# Fitting a nanobody to a Clostridium Se/S carrier protein-like domain

This site asks a binder to cover nonpolar side chains while satisfying the acidic, basic and amide groups around them. It is a mostly helical surface on a putative Se/S carrier protein-like domain-containing protein from Clostridium, possibly represented here by a single domain.

Target sequence: MDNSCIAIFASSSSSLHMFKILKDNYLNVELIPTPCTISAGCSRAIKFPSEYLDKIKEYIEDGKLNVKGIYEKVYTSRTFYYKKVY

Starting nanobody: EVQLVESGGGVVQPGGSLRLSCAASGFRLSVYNMYWYRQAAGIERELIAAILPFGPTYYVDSVKGRFTISRDNSENTMYLQMNSLRAEDTGLYYCARSEPGAGGLNVPESYLSWGQGTLVTVSS

Here is the predicted structure of the unmutated complex.
């Protein structure tokens, strides 16, 4: 069970820019393909530990960034799903 | 309008302490690289400390262990706690802000937004 979130920004360039900012701040983040259960398109998302969620929300709000959504990975007995939390 | 206003400078004895403040307006400092620079008489301004949006900090060797950069996002204010002050710390202290998404610490001074400075004098 990992405690992770996925953030999806309005465009691929926005996701790449945010990823660079997070990496420059030494956050443990990963650029991944958006899971198909969230979006069927060929987009990129940022996977990050759930402990960063509040700081990332604050940055998005203070920077007025255009985010499509942030999803939390929620585990069931033998699987998981993504719940929209922002 | 973007403004940076330094305060807290003054006259202090060697070994003393001061806390400088940089109040920001017109922007949220939480999304910028923020810097302290100082300028002694006859010398170019030098970077002495920086703080990045998510918390990493940097210091020039001459102030490591003595100076601490911090910020309070709710007050939109950055601080520099200066301990164990020495005569060579005398100078004009400036806070500065990067452009959004600027690279690490190596940002040219021409890309920064500046405050007016606050004077620190360390003398007996």
């Amino acid at each position: 069970m990992d405690n992770s979130c996925i953030a999806i920004f309005a465009s691929s360039s926005s996701s790449l820019h945010m990823f660079k900012i997070l990496k420059d701040n030494y956050l443990n983040v990963e650029l991944i393909p958006t899971p198909c259960t969230i979006s069927a398109g060929c987009s990129r998302a940022i996977k990050f530990p759930s402990e960063y969620l509040d700081k990332i929300k604050e940055y998005i709000e203070d920077g007025k960034l255009n985010v499509k959504g942030i999803y939390e990975k929620v585990y069931t007995s033998r699987t998981f799903y993504y719940k929209k939390v922002y | 309008e973007v403004q940076l206003v330094e305060s807290g400078g003054g006259v202090v004895q060697p070994g003393g302490s001061l806390r400088l403040s940089c109040a920001a307006s017109g922007f949220r400092l939480s999304v910028y690289n923020m810097y302290w620079y100082r300028q002694a008489a006859g010398i170019e301004r030098e970077l002495i400390a920086a703080i990045l949006p998510f918390g990493p900090t940097y210091y020039v060797d001459s102030v490591k262990g003595r100076f601490t950069i911090s910020r309070d996002n709710s007050e939109n204010t950055m601080y520099l706690q200066m301990n164990s002050l020495r005569a060579e710390d005398t100078g004009l202290y400036y806070c500065a802000r990067s452009e959004p998404g600027a690279g690490g610490l190596n940002v040219p001074e021409s890309y920064l937004s500046w405050g007016q400075g606050t004077l620190v004098t360390v003398s007996s």

Every structure here, and every rise, fall or lack of change in affinity, is computed rather than measured. Numbering runs sequentially along each chain and follows no antibody scheme.

In the starting model, CDR1 lies against target Tyr59 and Asp62, while CDR2 meets the region around target Asn25 and the helix bearing Tyr59. Each variant makes replacements in the reference, the best nanobody so far, and is compared with it. The starting design is the first reference.

## 1. Arg28→Ser

With Arg28→Ser in CDR1, predicted affinity falls sharply. The arginine rests against target Asp62 and forms a salt bridge with it. Serine is short and neutral, so losing that charge pair is a likely cause, although the variant cannot be placed reliably on the target.

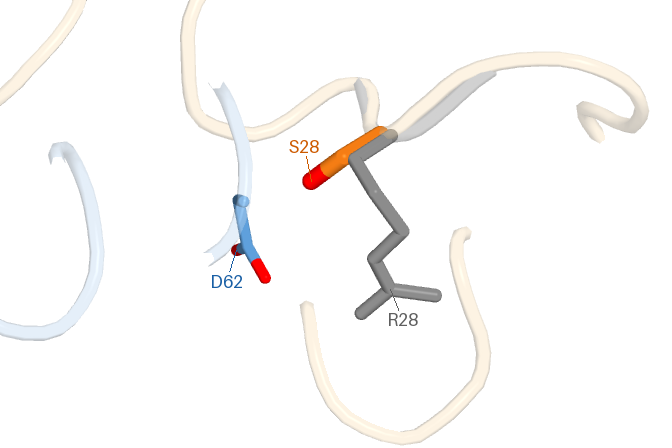
Arg28→Ser overlaid on the reference pose near target Asp62, with the old side chain gray, the new one orange and the target blue. Each close-up shows one of several predicted models, with close polar atoms joined by dashes; the discussion ignores those that don't recur across predictions.

## 2. Gly103→Glu

Predicted affinity falls steeply with Gly103→Glu in CDR3. The glycine only grazes target Lys20. A carboxylate might seem a natural partner for that lysine, but no dependable binding mode emerges. Glutamate may be too long here, or may be repelled by nearby target Asp24.

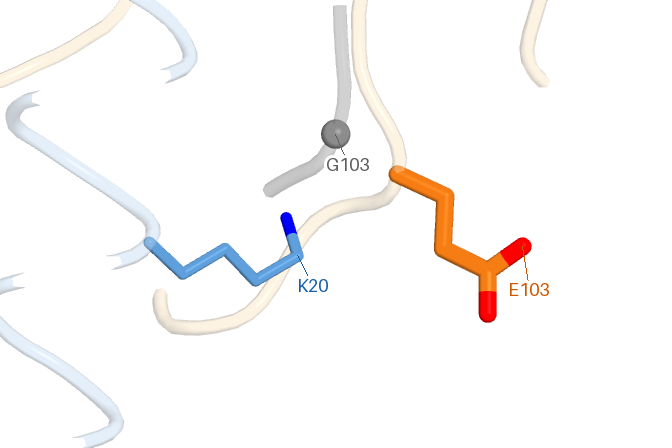
Gly103→Glu overlaid on the reference pose beside target Lys20.

## 3. Arg28→Gly/Ser30→Asp

Arg28→Gly/Ser30→Asp brings a large fall in predicted affinity. Both original CDR1 residues engage target Asp62, arginine through its salt bridge and serine through a hydrogen bond. The new contacts are uncertain, but removing a positive charge and adding a negative one plausibly turns attraction into repulsion.

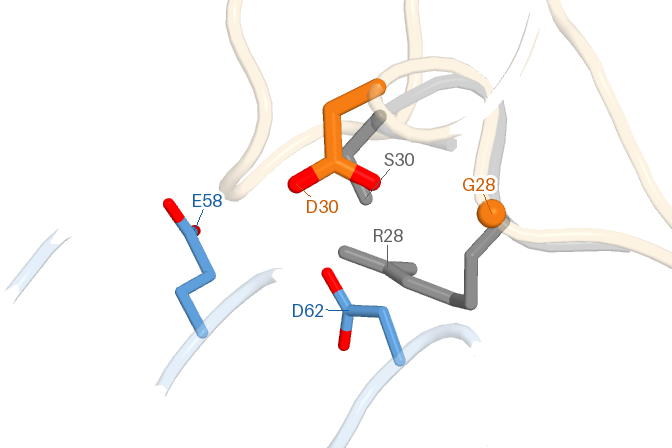
Arg28→Gly/Ser30→Asp on the reference pose, with target Glu58 and Asp62.

## 4. Val31→Phe/Phe54→Met

For Val31→Phe/Phe54→Met, predicted affinity falls far below the reference. In CDR1, Val31 contacts target Tyr59 and Asp62. In CDR2, Phe54 nestles among target Leu22, Asn25, Leu27, Lys55, Ile56 and Tyr59, and its backbone hydrogen-bonds to that asparagine. The variant has no well-defined placement; crowding at position 31, loss of the ring at 54, or both could be responsible.

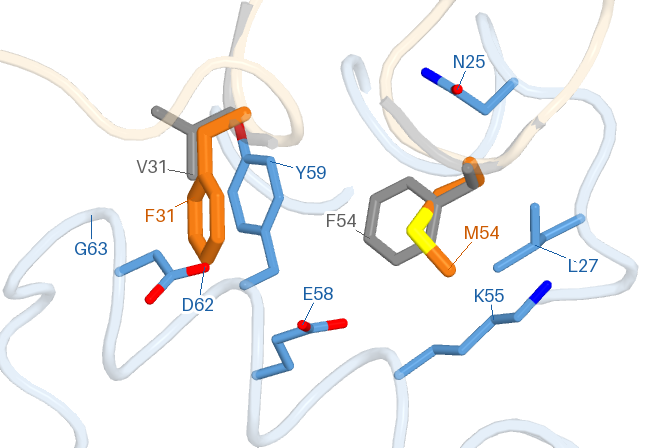
Val31→Phe/Phe54→Met on the reference pose, with target Asn25, Leu27, Tyr59 and Asp62.

## 5. Arg28→Lys/Gly101→Asn

Arg28→Lys/Gly101→Asn makes predicted affinity fall markedly. Lysine keeps the charge that binder Arg28 offers target Asp62, but has a shorter reach and different hydrogen-bonding geometry. Asparagine adds bulk where CDR3 Gly101 brushes target His17 and Ile21. The modelled complex is unreliable, and the two effects cannot be separated.

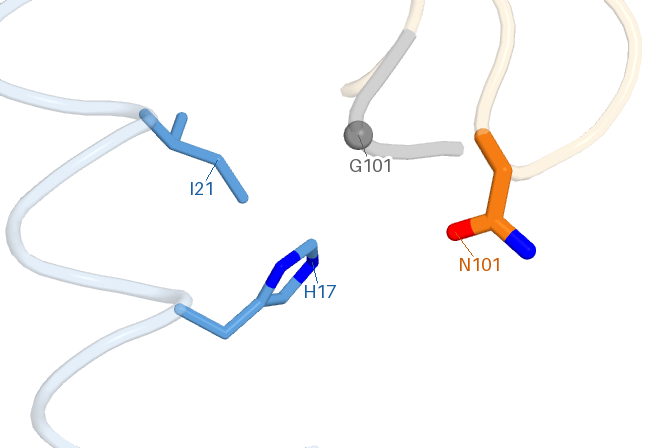
Gly101→Asn on the reference pose, near target His17 and Ile21.

## 6. Leu52→Phe/Phe54→Tyr

A steep fall in predicted affinity follows Leu52→Phe/Phe54→Tyr in CDR2. Binder Leu52 leans on target Asn25, beside the largely nonpolar pocket holding binder Phe54. Both replacements add volume, and tyrosine brings a hydroxyl that is costly to bury without a partner. Either might spoil the fit, though the resulting geometry is unresolved.

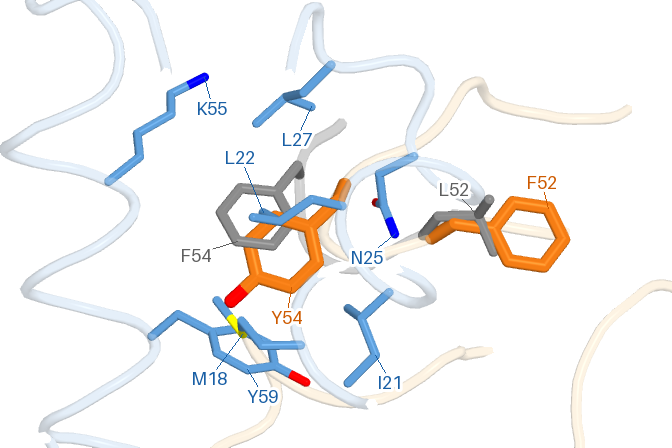
Leu52→Phe/Phe54→Tyr on the reference pose, with target Ile21, Leu22, Asn25 and Tyr59.

## 7. Arg28→Glu/Tyr58→Ile

With Arg28→Glu/Tyr58→Ile, predicted affinity falls heavily. Glutamate reverses the charge facing target Asp62, whereas binder Tyr58 in CDR2 has no persistent target contact to lose. Repulsion is the simpler explanation for the lack of a convincing complex, but an indirect effect of isoleucine on the loop remains possible.

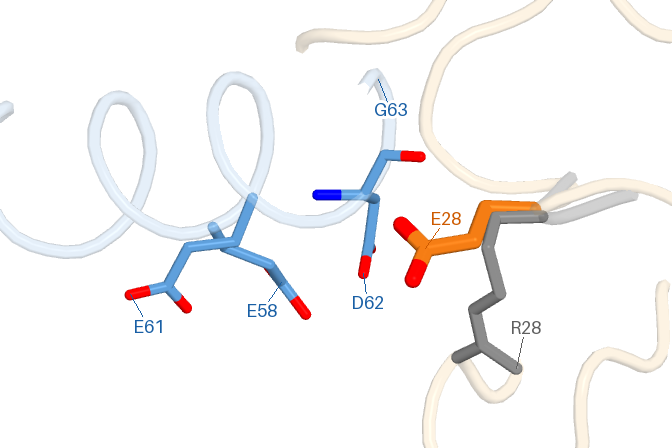
Arg28→Glu on the reference pose, near target Glu58, Glu61 and Asp62.

## 8. Phe54→Leu

Phe54→Leu alone produces a large fall in predicted affinity. Leucine is still hydrophobic, yet it lacks the broad, flat ring that reaches target Leu22, Leu27, Ile56 and Tyr59. The variant finds no clear binding mode, suggesting that this pocket selects for size and shape as well as nonpolar character.

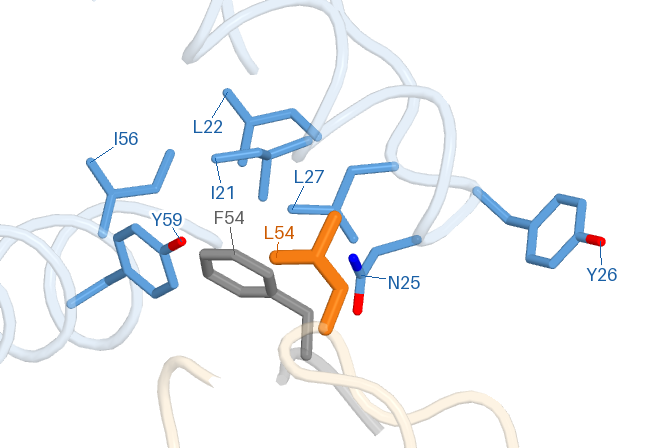
Phe54→Leu on the reference pose, among target Leu22, Leu27, Ile56 and Tyr59.

## 9. Ser30→Arg/Tyr58→Lys

Predicted affinity falls sharply with Ser30→Arg/Tyr58→Lys. A long cation replaces the small serine that hydrogen-bonds to target Asp62, and another enters a CDR2 position without a steady partner. Neither can be located with confidence. Adding positive charge is apparently not enough to suit this acidic stretch of the target.

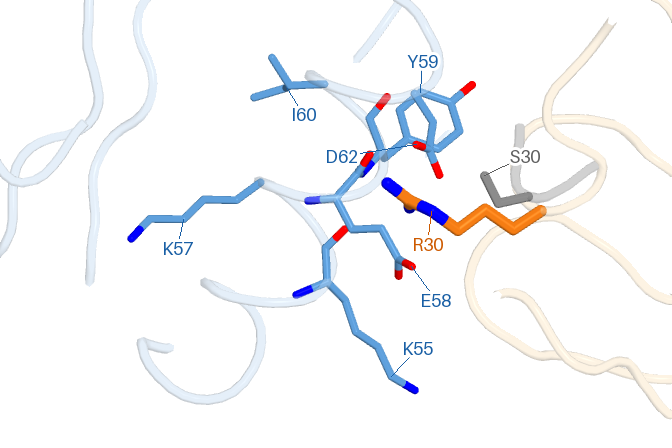
Ser30→Arg on the reference pose, near target Lys55, Glu58, Tyr59 and Asp62.

## 10. Gly103→Ser

With Gly103→Ser, predicted affinity rises. Where glycine only skims target Lys20, serine hydrogen-bonds to target Lys20 and Asp24 and sits against Lys20 and Ile21. The backbone of binder Gly101 also gains a hydrogen bond to target His17. A small hydroxyl side chain seems able to reach both charged groups without crowding the helix. This variant becomes the reference.

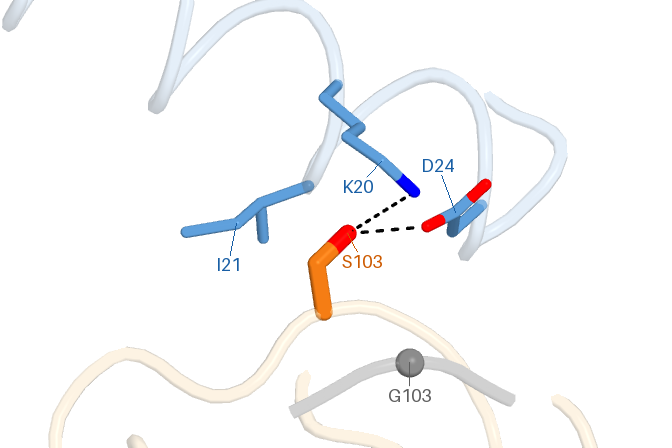
Gly103→Ser with target Lys20, Ile21 and Asp24.

## 11. Phe54→Pro

Phe54→Pro causes predicted affinity to fall steeply. Proline removes the aromatic ring from the pocket and restricts a backbone that hydrogen-bonds to target Asn25. Lost packing and a distorted CDR2 are both plausible, but the variant's position is too uncertain to distinguish them.

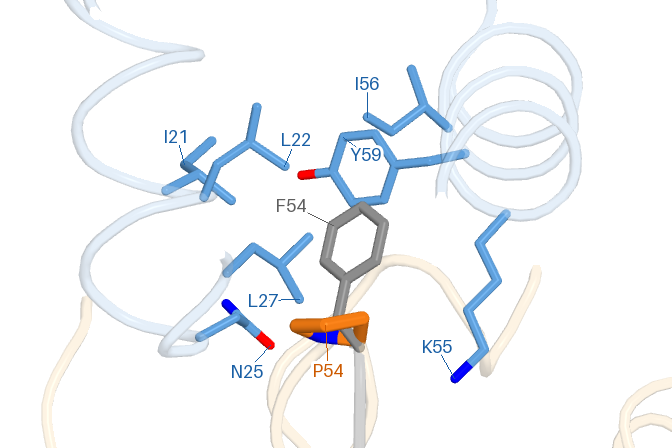
Phe54→Pro on the reference pose, with target Leu22, Asn25, Leu27 and Tyr59.

## 12. Ser103→Lys

For Ser103→Lys, the fall in predicted affinity is large. Serine's hydrogen bonds to target Lys20 and Asp24 give way to glancing contacts. Binder Gly101 also loses its bond to target His17, and binder Val31 its contact with target Gly63. As with glutamate, a long, charged side chain appears to fit poorly here.

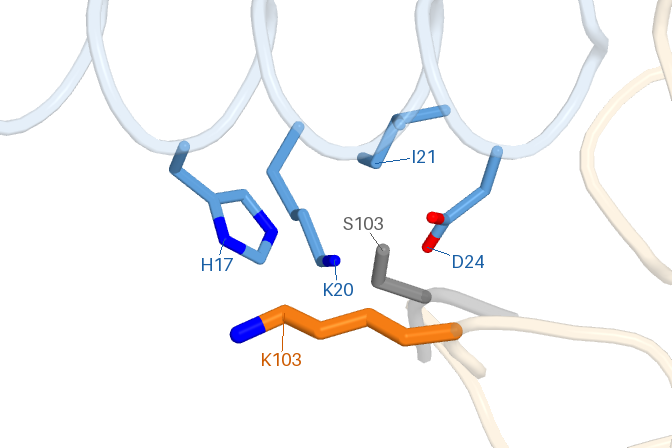
Ser103→Lys with target His17, Lys20, Ile21 and Asp24.

## 13. Pro56→His/Gly104→Lys

Predicted affinity rises with Pro56→His/Gly104→Lys. In CDR2, proline touches target Asn25 and Tyr26, while histidine keeps only the tyrosine contact. In CDR3, lysine exchanges glycine's backbone hydrogen bond to target Asp24 for a salt bridge. It also approaches the like-charged target Lys20, against which binder Ser103 no longer packs.

The salt bridge may outweigh these costs, but neither replacement is tested alone. Both join Ser103 in the new reference.

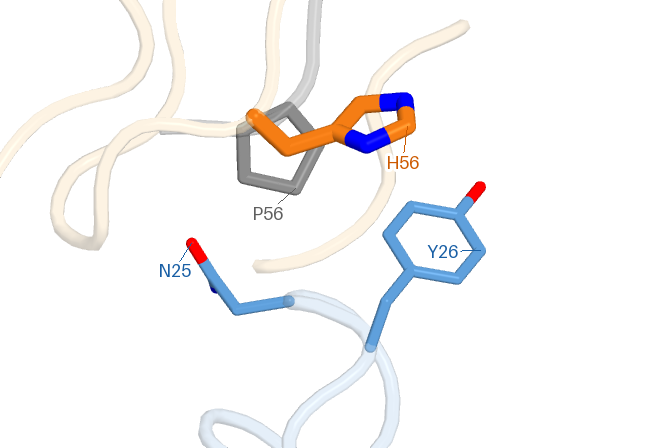
Pro56→His with target Asn25 and Tyr26.

## 14. Val31→Lys/Gly101→Gln

Val31→Lys/Gly101→Gln leads to a pronounced fall in predicted affinity. In the reference, valine fits against target Tyr59, Asp62 and Gly63, and glycine lightly meets target His17. No trustworthy arrangement is found for the longer side chains, and either may need more room than its position offers.

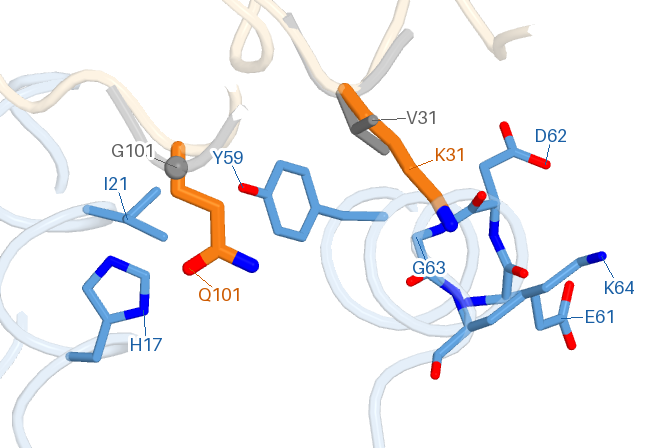
Val31→Lys/Gly101→Gln on the reference pose, with target His17, Tyr59, Asp62 and Gly63.

## 15. Phe54→Met/Lys104→Phe

With Phe54→Met/Lys104→Phe, predicted affinity falls a long way. Flexible methionine replaces the ring in the pocket, and phenylalanine cannot preserve lysine's salt bridge to target Asp24. The new contacts cannot be assigned, so either loss could account for the result.

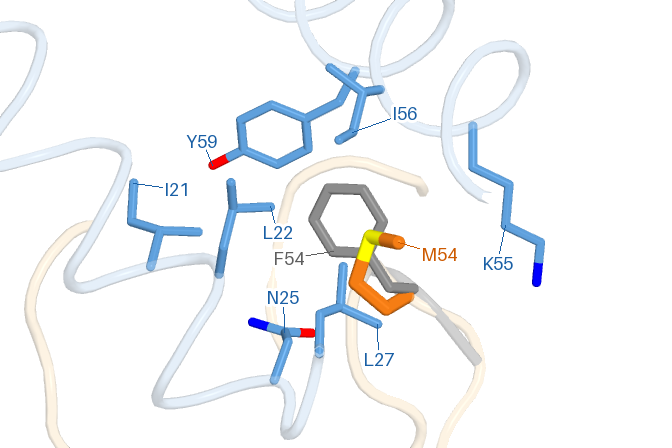
Phe54→Met on the reference pose, among target Leu22, Leu27, Ile56 and Tyr59.

## 16. Pro53→Val/Lys104→Leu

A sharp fall in predicted affinity accompanies Pro53→Val/Lys104→Leu. Binder Pro53 lies against target Tyr59 and may hold CDR2 in shape for its neighbor Phe54. Valine could loosen that turn, while leucine removes the charge paired with target Asp24. Without a credible bound model, the cause stays open.

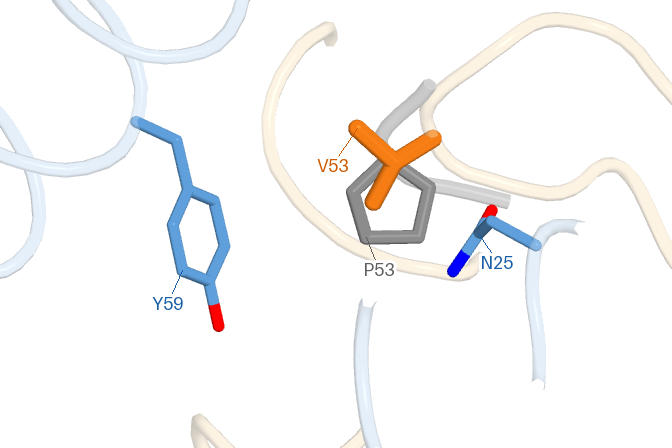
Pro53→Val on the reference pose, near target Asn25 and Tyr59.

## 17. Ser30→Thr/Phe54→Leu

Predicted affinity falls greatly with Ser30→Thr/Phe54→Leu. Threonine retains a hydroxyl that could bond to target Asp62, though the model is too uncertain to show this. Leucine again takes the ring out of the pocket. Since that replacement is damaging alone in variant 8, it probably suffices here, and little can be concluded about threonine.

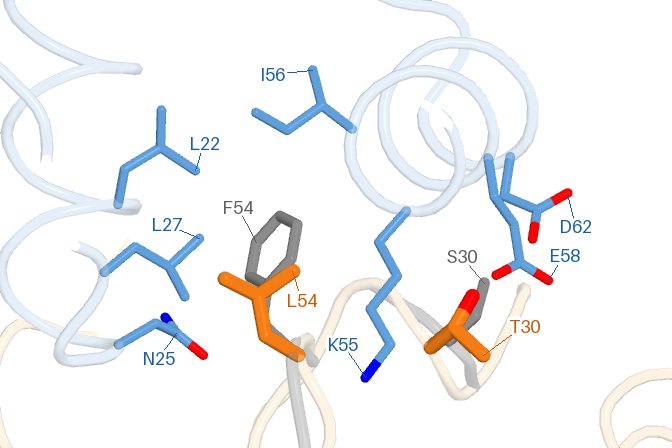
Ser30→Thr/Phe54→Leu on the reference pose, with target Leu22, Leu27, Ile56 and Asp62.

## 18. Ser103→Thr/Lys104→His

Ser103→Thr/Lys104→His gives a large fall in predicted affinity. Threonine keeps the hydrogen bond to target Asp24 and rests against target Lys20 and Ile21, but loses serine's bond to that lysine. Histidine, mostly uncharged at neutral pH, makes only faint contact with target Asp24 in place of the salt bridge. Both lost polar interactions may contribute.

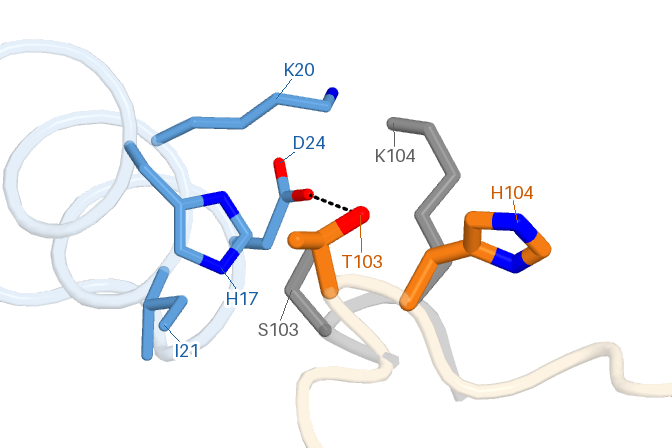
Ser103→Thr/Lys104→His with target His17, Lys20, Ile21 and Asp24.

## The resulting design and the site's preferences

The best design is variant 13, which carries Pro56→His/Gly103→Ser/Gly104→Lys. Its predicted affinity is far above that of the starting nanobody, and its interface is modelled with moderate confidence.

Final nanobody: EVQLVESGGGVVQPGGSLRLSCAASGFRLSVYNMYWYRQAAGIERELIAAILPFGHTYYVDSVKGRFTISRDNSENTMYLQMNSLRAEDTGLYYCARSEPGASKLNVPESYLSWGQGTLVTVSS

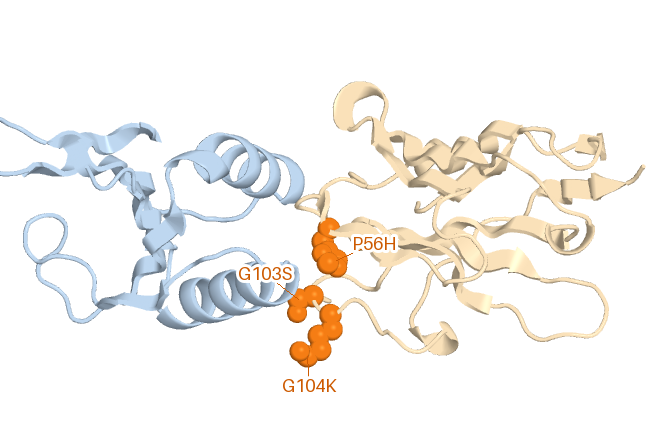
The final complex, with the target pale blue, the binder pale orange and the side chains from Pro56→His/Gly103→Ser/Gly104→Lys as orange spheres.

The predictions favor phenylalanine at binder position 54, filling the pocket around target Leu22, Leu27, Ile56 and Tyr59, with backbone hydrogen bonds to target Asn25 and Lys55. Binder Leu52, Pro53 and His56 cover the adjoining surface. At target Asp62, they favor arginine at binder position 28, accompanied by the hydroxyl of Ser30 and the compact Val31. In the final model, framework Asn73 also hydrogen-bonds to target Glu58.

Facing target Lys20 and Asp24, the preferred residue at binder position 103 is a small, hydrogen-bonding serine. Lysine at 104 supplies a salt bridge, although its predicted benefit is seen only together with His56.

The predictions argue against leucine or proline at binder position 54, giving up the arginine at 28, and long, charged side chains at 103. Paired replacements also suggest, less firmly, avoiding extra bulk at 30, 31, 52 and 101, acidic groups opposite target Asp62, and uncharged substitutes for binder Lys104.